A cysteine, one residue from the end of the chain, marks the edge of the binding site on our target, a peptidase S24/S26A/S26B/S26C domain-containing protein from an unclassified Mucilaginibacter. The sequence may represent just one domain. Our binder is a 71-residue minibinder. All structures and binding effects here are predicted in silico, not measured.

Target sequence: MHGFKPNFDPPQRAGHKQGRFVKVVNPLGCLEYADGAKIDLHKELTGNKHTVELMPVHTNIMRPSGLHHGGMIIVDKSLKPKRGNIVVVRYNDAIVIRRIERSLTHWALVADNPREEKLLLGEFADYQLIGVVTHAIKPCR

Starting binder: MDIFEEIIKEKSNNFKHLLYFAFKQKNELFFKLLIKYYKKYKNKDKEEQKKILFELLEELEKNGLIEIEKI

Predicted complex (target, then binder):
């Protein structure tokens, strides 16, 4: 018996042939993208700008991970989230920033503060991945 | 300060959050860079706006005005 695996793919609207025939992804275009961890910050920030977004952080719930209230994050929508990644998810109509964790029976979104309630990613959970957090931005002082 | 009011009032404008950084630091170079890049940014399509925004972030980090950490 397999455990439930959350679907992080973007939702597809009812429709025919949305993007499949008109969006030809050049495999060479993915090269700038596939090695993001080895590319310096300047290249990474400019490489995949259509899938990379800048978002504000309005919480300290992930502060131990470097995400400060009033700061900003860089979010990559093209990355497949893995256990331990920090992600931005719409969960029950709220935007949350959490770490992906896996137990023996389920996946969950957890905060760095263990007092925060885990958000379960069960079969009936209402969620949609927005993206994987790759960088945190804060003012120098 | 018409341009700062313009930045503050724009819907979904990440320059607003960077402007708050500049106010907190009270750094003249930060404000000058925000103005310079916002003038290039405003009236551009979304892809060009994103490019200009990331160029601004790059210059802010280069000048020690922000820190960008890989997570």
């Amino acid at each position: 018996m397999h455990g439930f695996k959350p679907n992080f793919d973007p939702p597809q609207r009812a429709g025919h042939k949305q993007g499949r025939f008109v969006k030809v992804v050049n495999p060479l275009g993915c090269l700038e993208y596939a090695d993001g961890a080895k590319i310096d910050l300047h290249k990474e920030l400019t490489g995949n700008k259509h899938t990379v977004e800048l978002m504000p952080v309005h919480t300290n719930i992930m502060r131990p991970s470097g995400l400060h209230h009033g700061g900003m994050i860089i979010v990559d929508k093209s990355l497949k989230p893995k256990r331990g990644n920090i992600v931005v998810v719409r969960y029950n109509d709220a935007i949350v920033i959490r770490r992906i964790e896996r137990s023996l029976t389920h996946w969950a979104l957890v905060a760095d503060n263990p007092r925060e309630e885990k958000l379960l990613l069960g079969e009936f959970a209402d969620y949609q991945l927005i993206g994987v957090v790759t960088h945190a931005i804060k003012p120098c002082r | 300060m018409d341009i700062f009011e313009e930045i503050i009032k724009e819907k979904s404008n990440n320059f607003k959050h960077l402007l708050y950084f500049a106010f907190k630091q009270k750094n003249e170079l930060f404000f000058k860079l925000l103005i310079k890049y916002y003038k290039k940014y405003k009236n551009k399509d979304k892809e060009e706006q994103k490019k200009i925004l990331f160029e601004l972030l790059e210059e802010l980090e280069k000048n020690g005005l922000i820190e960008i950490e890989k997570i």

The binder's second and fourth helices lie against the target, and its final strand pairs with the target's backbone from Thr134 to that cysteine, Cys140. Each trial mutates the baseline, the best binder so far.

## Trial 1: Phe21Trp/Lys24Ile

In the binder's second helix, Phe21 rests on target Gly70, Gly71, Met72, Lys138 and Pro139, while Lys24 has no steady partner. What do a larger ring and a nonpolar neighbour bring?

Prediction: Binding is stronger, and this becomes the baseline. In a shifted pose, Trp21 hydrogen-bonds to the target's Gly70 backbone and reaches its Ile137; Ile24 stays unengaged. The broad indole plausibly suits a surface left open by glycines, though the mutations are not tested separately.

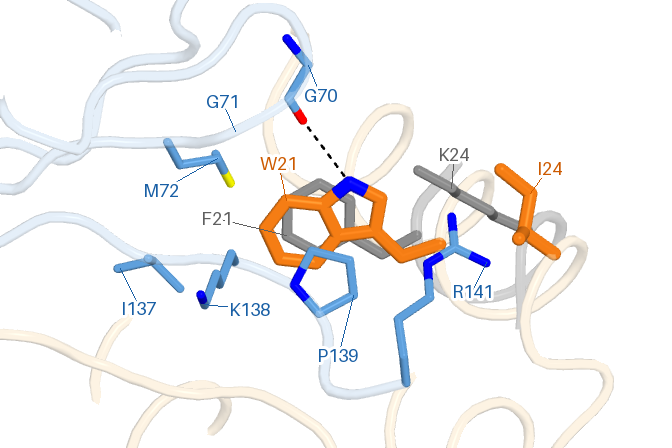
Phe21Trp/Lys24Ile near target Gly70, Met72 and Pro139, with old side chains gray, new ones orange and target residues blue. Throughout, dashed lines are the polar contacts of just the one model drawn; only those that persist from model to model count as bonds in the text.

## Trial 2: Ile66Tyr

Ile66, in the binder's strand, packs against target Ile137. Can an aromatic ring do that job?

Prediction: The variant is far inferior by the score. Tyr66 touches target Ile137, Lys138 and Pro139, but the pose moves and binder Trp21 loses target Lys138. Isoleucine's shape may matter more than added reach.

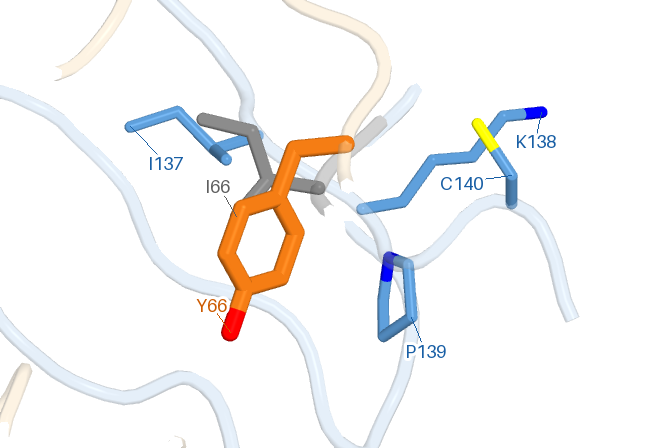
Ile66Tyr beside target Ile137, Lys138 and Pro139, with the old binder overlaid on the new pose.

## Trial 3: Leu57Thr/Glu58Ser

In the binder's fourth helix, Leu57 meets target Leu54 and Glu58 meets target His42. What happens when both shrink?

Prediction: Binding weakens. Thr57 only grazes target Leu54, and Ser58 finds no lasting partner. Lost packing is the likely cost, and either mutation could be responsible.

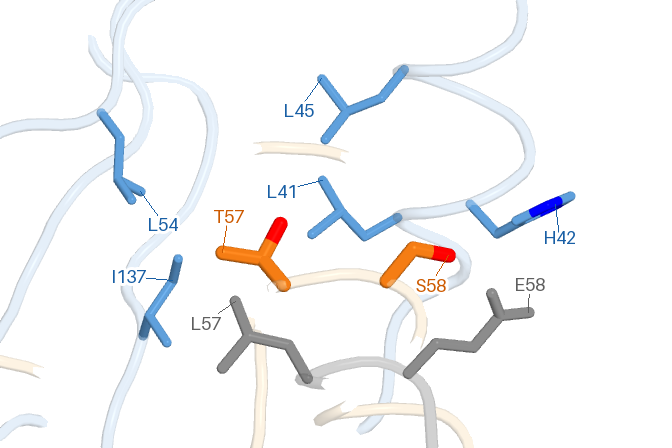
Leu57Thr/Glu58Ser near target His42 and Leu54.

## Trial 4: Leu53Tyr/Ile66Val

Binder Leu53, in the fourth helix, contacts target Leu54, and binder Ile66 contacts target Ile137. How does enlarging one and trimming the other fare?

Prediction: Binding is much weaker. Both keep their partners, but the binder shifts, its Asn14 leaving target Met72 and its His17 leaving target Gly70. Either size change might unseat the second helix.

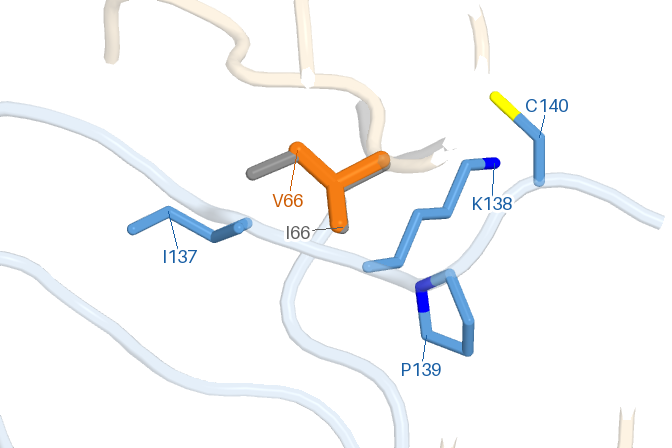
Ile66Val beside target Ile137, with the old binder overlaid on the new pose.

## Trial 5: Leu53Phe

Now only binder Leu53 changes, where it meets target Leu54. Is phenylalanine a suitable substitute?

Prediction: By the score, it is inferior. Phe53 still touches target Leu54, but binder Leu57 no longer does, and the second helix again loses packing. A rigid ring may crowd this spot.

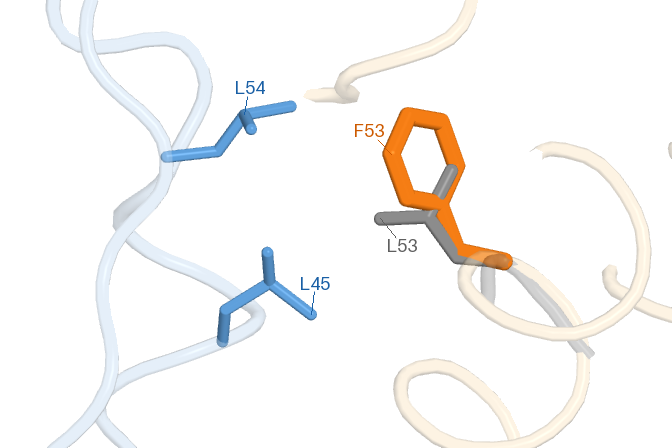
Leu53Phe near target Leu45 and Leu54, with the old binder overlaid on the new pose.

## Trial 6: Leu65Asp/Ile68Lys

The binder's loop residue Leu65 makes a backbone hydrogen bond with target Cys140, and its strand residue Ile68 packs on target Leu41, His135 and Ile137. Can these positions carry charges?

Prediction: Binding is far weaker, and no reliable pose emerges. Burying lysine against a largely nonpolar patch is a plausible cause, but the aspartate may contribute.

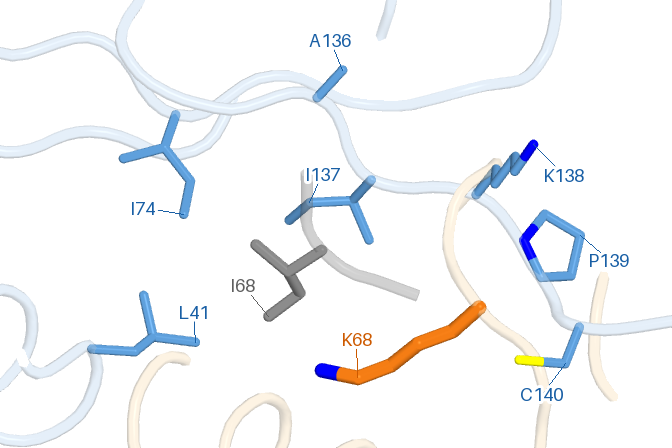
Ile68Lys near target Leu41 and Ile137, with the variant overlaid on the earlier pose.

## Trial 7: Leu57Tyr

Binder Leu57 lies on target Leu54. What does a longer, aromatic side chain do here?

Prediction: The result is weaker binding. Tyr57 reaches target Ile137 as well as Leu54, but the pose shifts and the second helix loses packing on target Gly70 and Met72. With trial 3, this suggests that leucine is about the size the space allows.

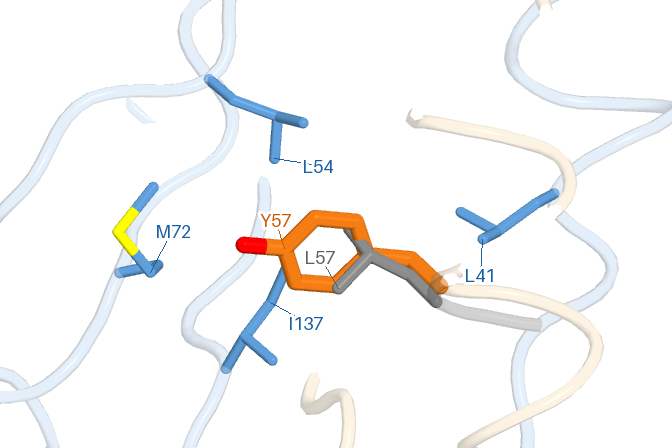
Leu57Tyr near target Leu54, Met72 and Ile137.

## Trial 8: Leu65Val/Glu67Gln

Binder Leu65 and Glu67 bond through their backbones to target Cys140 and Lys138, and Glu67 also forms a salt bridge with that lysine. How much do these side chains matter?

Prediction: Binding is essentially unchanged, and the baseline stays. The salt bridge goes, but both backbone bonds survive, as does packing on target Lys138. The main chain probably does most of the work here.

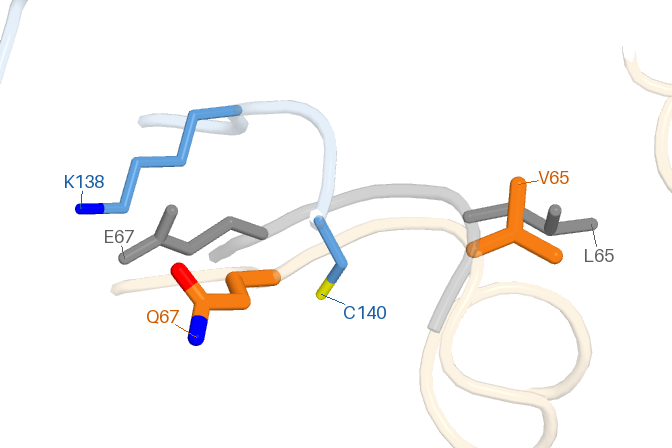
Leu65Val/Glu67Gln beside target Lys138 and Cys140, with the old binder overlaid on the new pose.

## Trial 9: Asn13Asp

Asn13, in a binder loop, just brushes target Pro56. Does a negative charge register?

Prediction: The two designs are about level by the score, so Asn13 remains. Asp13 makes the same faint contact, probably too peripheral in this pose to matter.

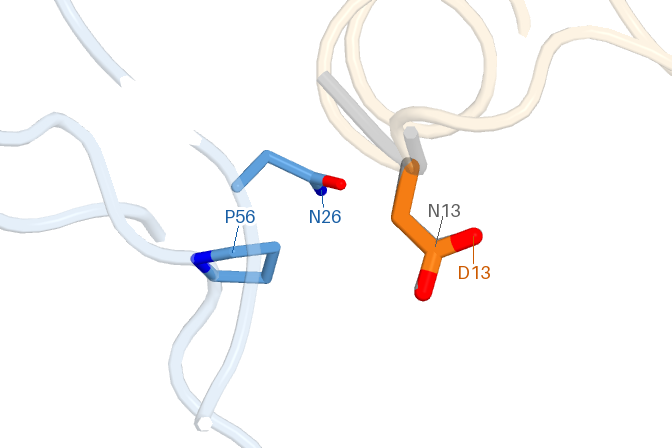
Asn13Asp near target Asn26 and Pro56, with the old binder overlaid on the new pose.

## Trial 10: Ile66Gln

We return to binder Ile66 and its contact with target Ile137. Will a flexible, polar side chain serve?

Prediction: Binding falls sharply, and the binder cannot be placed with confidence. Alongside the tyrosine and valine variants, this suggests a need for both isoleucine's nonpolar character and its shape.

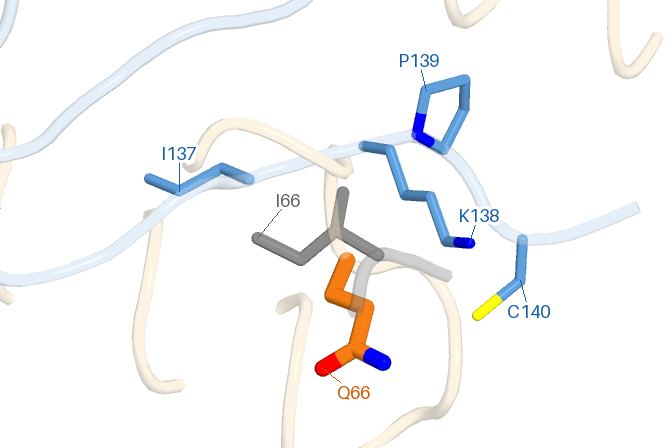
Ile66Gln near target Ile137 and Pro139, with the variant overlaid on the earlier pose.

## Trial 11: Trp21Phe/Lys50Phe

Binder Trp21 hydrogen-bonds to the target's Gly70 backbone. Binder Lys50, in the fourth helix, bonds to the target's Val52 backbone and pairs with its Glu53. What if both become phenylalanine?

Prediction: This pair is inferior by the score. Phe21 retains broad packing and Phe50 lies against target Lys49 and His50, but neither can supply those polar bonds. Either loss could explain the decline.

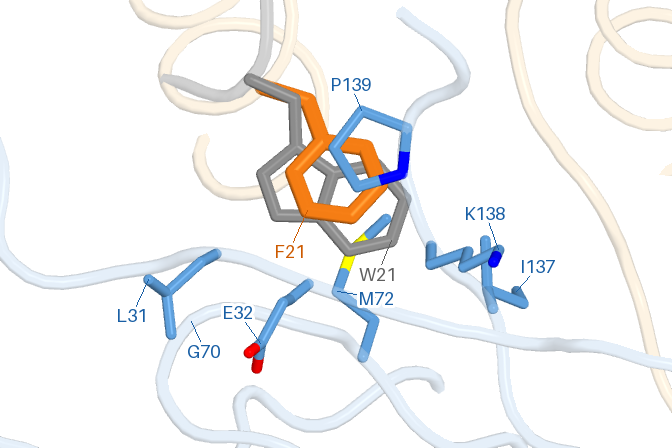
Trp21Phe near target Gly70, Met72 and Pro139, with the old binder overlaid on the new pose.

## Trial 12: Phe54Leu

Binder Phe54, in the fourth helix, sits among target Leu45, Val52, Leu54 and Ile74. Is leucine enough?

Prediction: Binding is weaker. The new leucine keeps only target Leu45, apparently too small to span this hydrophobic patch.

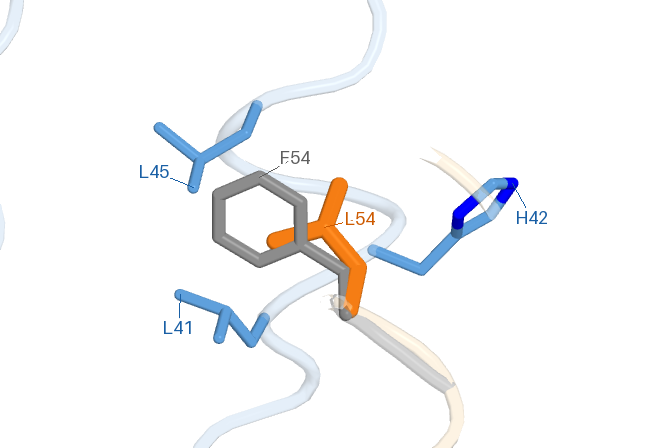
Phe54Leu near target Leu41, His42 and Leu45, with the old binder overlaid on the new pose.

## Trial 13: Ile71Ala

The binder's last residue, Ile71, touches target Leu67, Thr134, His135 and Ala136, with a backbone bond to Thr134. What follows from cutting it to a methyl group?

Prediction: The variant is superior by the score and becomes the baseline. Ala71 keeps the backbone bond and packs on target Val133 and His135. Binder Asn14 gains hydrogen bonds to the target's Val52 and Leu54 backbone, while binder His17 trades target Gly70 for Leu54. A smaller end residue may let the whole binder resettle.

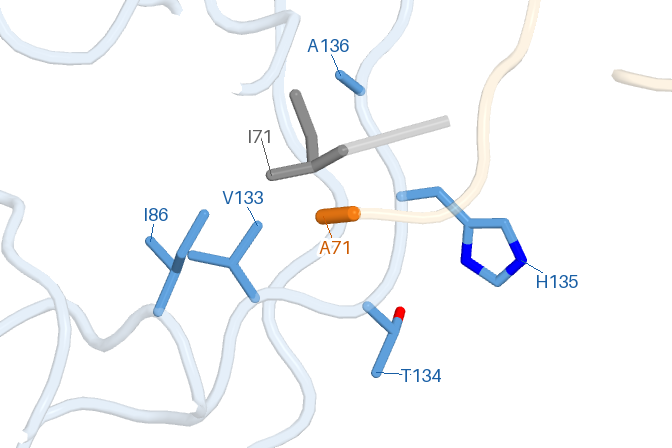
Ile71Ala beside target Val133, Thr134 and His135, with the old binder overlaid on the new pose.

## Trial 14: Lys50Gln

In this baseline, binder Lys50 packs against target Val52. How does a neutral amide compare?

Prediction: Binding is substantially weaker. Gln50 adds a hydrogen bond to the target's Val52 backbone and touches its His50, yet binder Asn14 loses its own bond to Val52. The two amides may compete, or lysine's charge may matter, which would also fit trial 11.

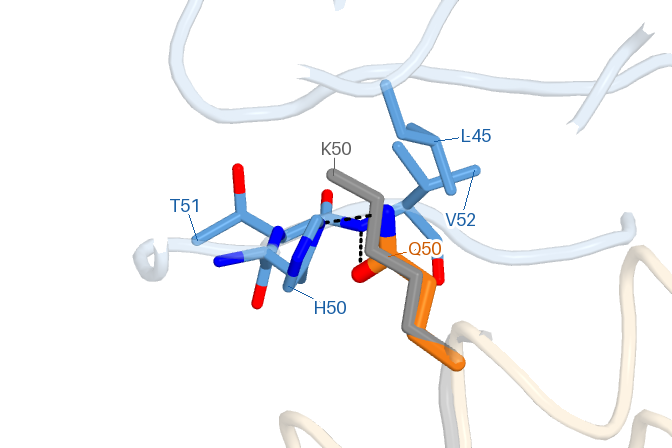
Lys50Gln near target His50 and Val52, with the old binder overlaid on the new pose.

## Trial 15: Phe54Leu

Binder Phe54 now rests on target Val52 and Ile74. Does leucine behave differently in the resettled pose?

Prediction: It is far inferior by the score. The leucine loses both partners and only skims target Leu41 and Leu45. Again, the ring's reach seems necessary.

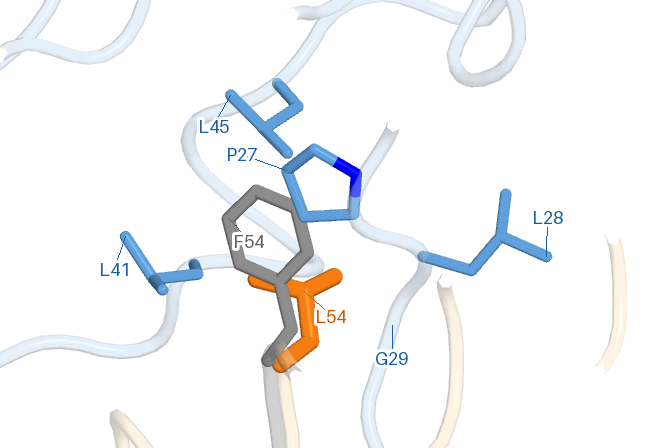
Phe54Leu near target Leu41 and Leu45, with the old binder overlaid on the new pose.

## Trial 16: Leu53Arg

Binder Leu53 now makes only slight contact with target Leu54. Is the position free to take arginine?

Prediction: Binding drops steeply. Arg53 has no stable partner, and binder His17 and Leu18 come off target Leu54 as the pose moves. Like the aromatic substitutions, arginine may disturb how the helices sit, although its own contacts do not explain so large a loss.

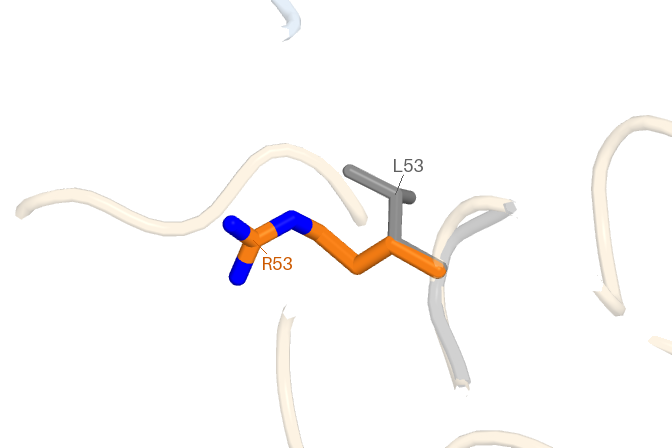
Leu53Arg, with the old binder overlaid on the new pose and no target residue close enough to draw.

## Trial 17: Lys46Pro

Lys46, in the binder's fourth helix, lightly brushes target Lys49 and Thr51. What does proline do there?

Prediction: Binding strengthens, and the mutation is kept. Pro46 packs on target His50, and binder Asn13 gains a hydrogen bond to target Glu44. Proline may stiffen this end of the helix, and removing a positive charge near target Lys49 may also help.

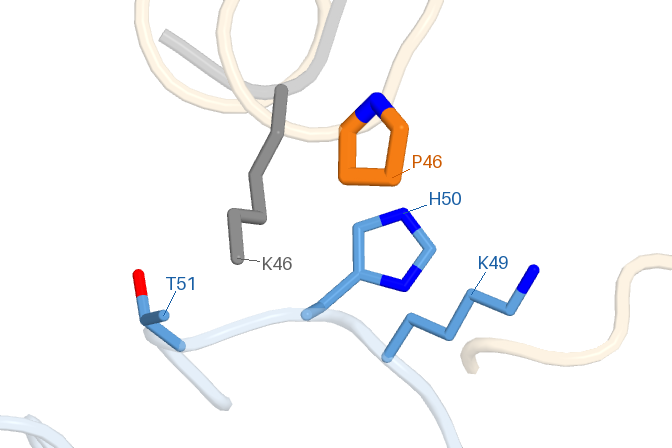
Lys46Pro beside target Lys49, His50 and Thr51.

## What this target wants

The best design carries Phe21Trp/Lys24Ile/Lys46Pro/Ile71Ala. Its predicted binding is far stronger than that of the start, with a confidently modelled interface.

Final binder: MDIFEEIIKEKSNNFKHLLYWAFIQKNELFFKLLIKYYKKYKNKDPEEQKKILFELLEELEKNGLIEIEKA

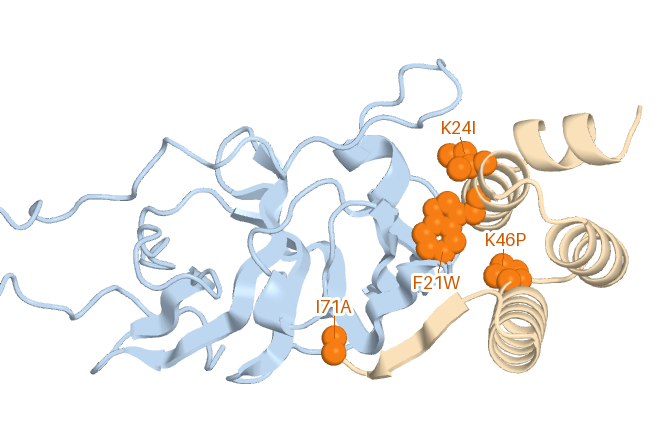
The final complex, with the target pale blue, the binder pale orange and the mutated side chains as orange spheres.

The predictions favor a binder strand whose backbone pairs with target Thr134 to Cys140, with isoleucine at binder positions 66 and 68 covering target Ile137 and a small alanine at 71. They favor binder Trp21 over target Gly71, Met72 and Pro139, binder Phe54 against target Val52 and Ile74, and leucines at binder positions 53 and 57. Along the target's His50 to Leu54 stretch, the preferred design places Pro46, Lys50 and the backbone-bonding Asn14.

Modest changes at binder positions 13, 65 and 67 appear tolerated. The predictions argue against charging the hydrophobic core of the interface, shrinking binder Phe54, replacing binder Lys50, or putting aromatic rings at binder positions 53, 57 and 66, where an extra contact can come at the expense of the overall fit.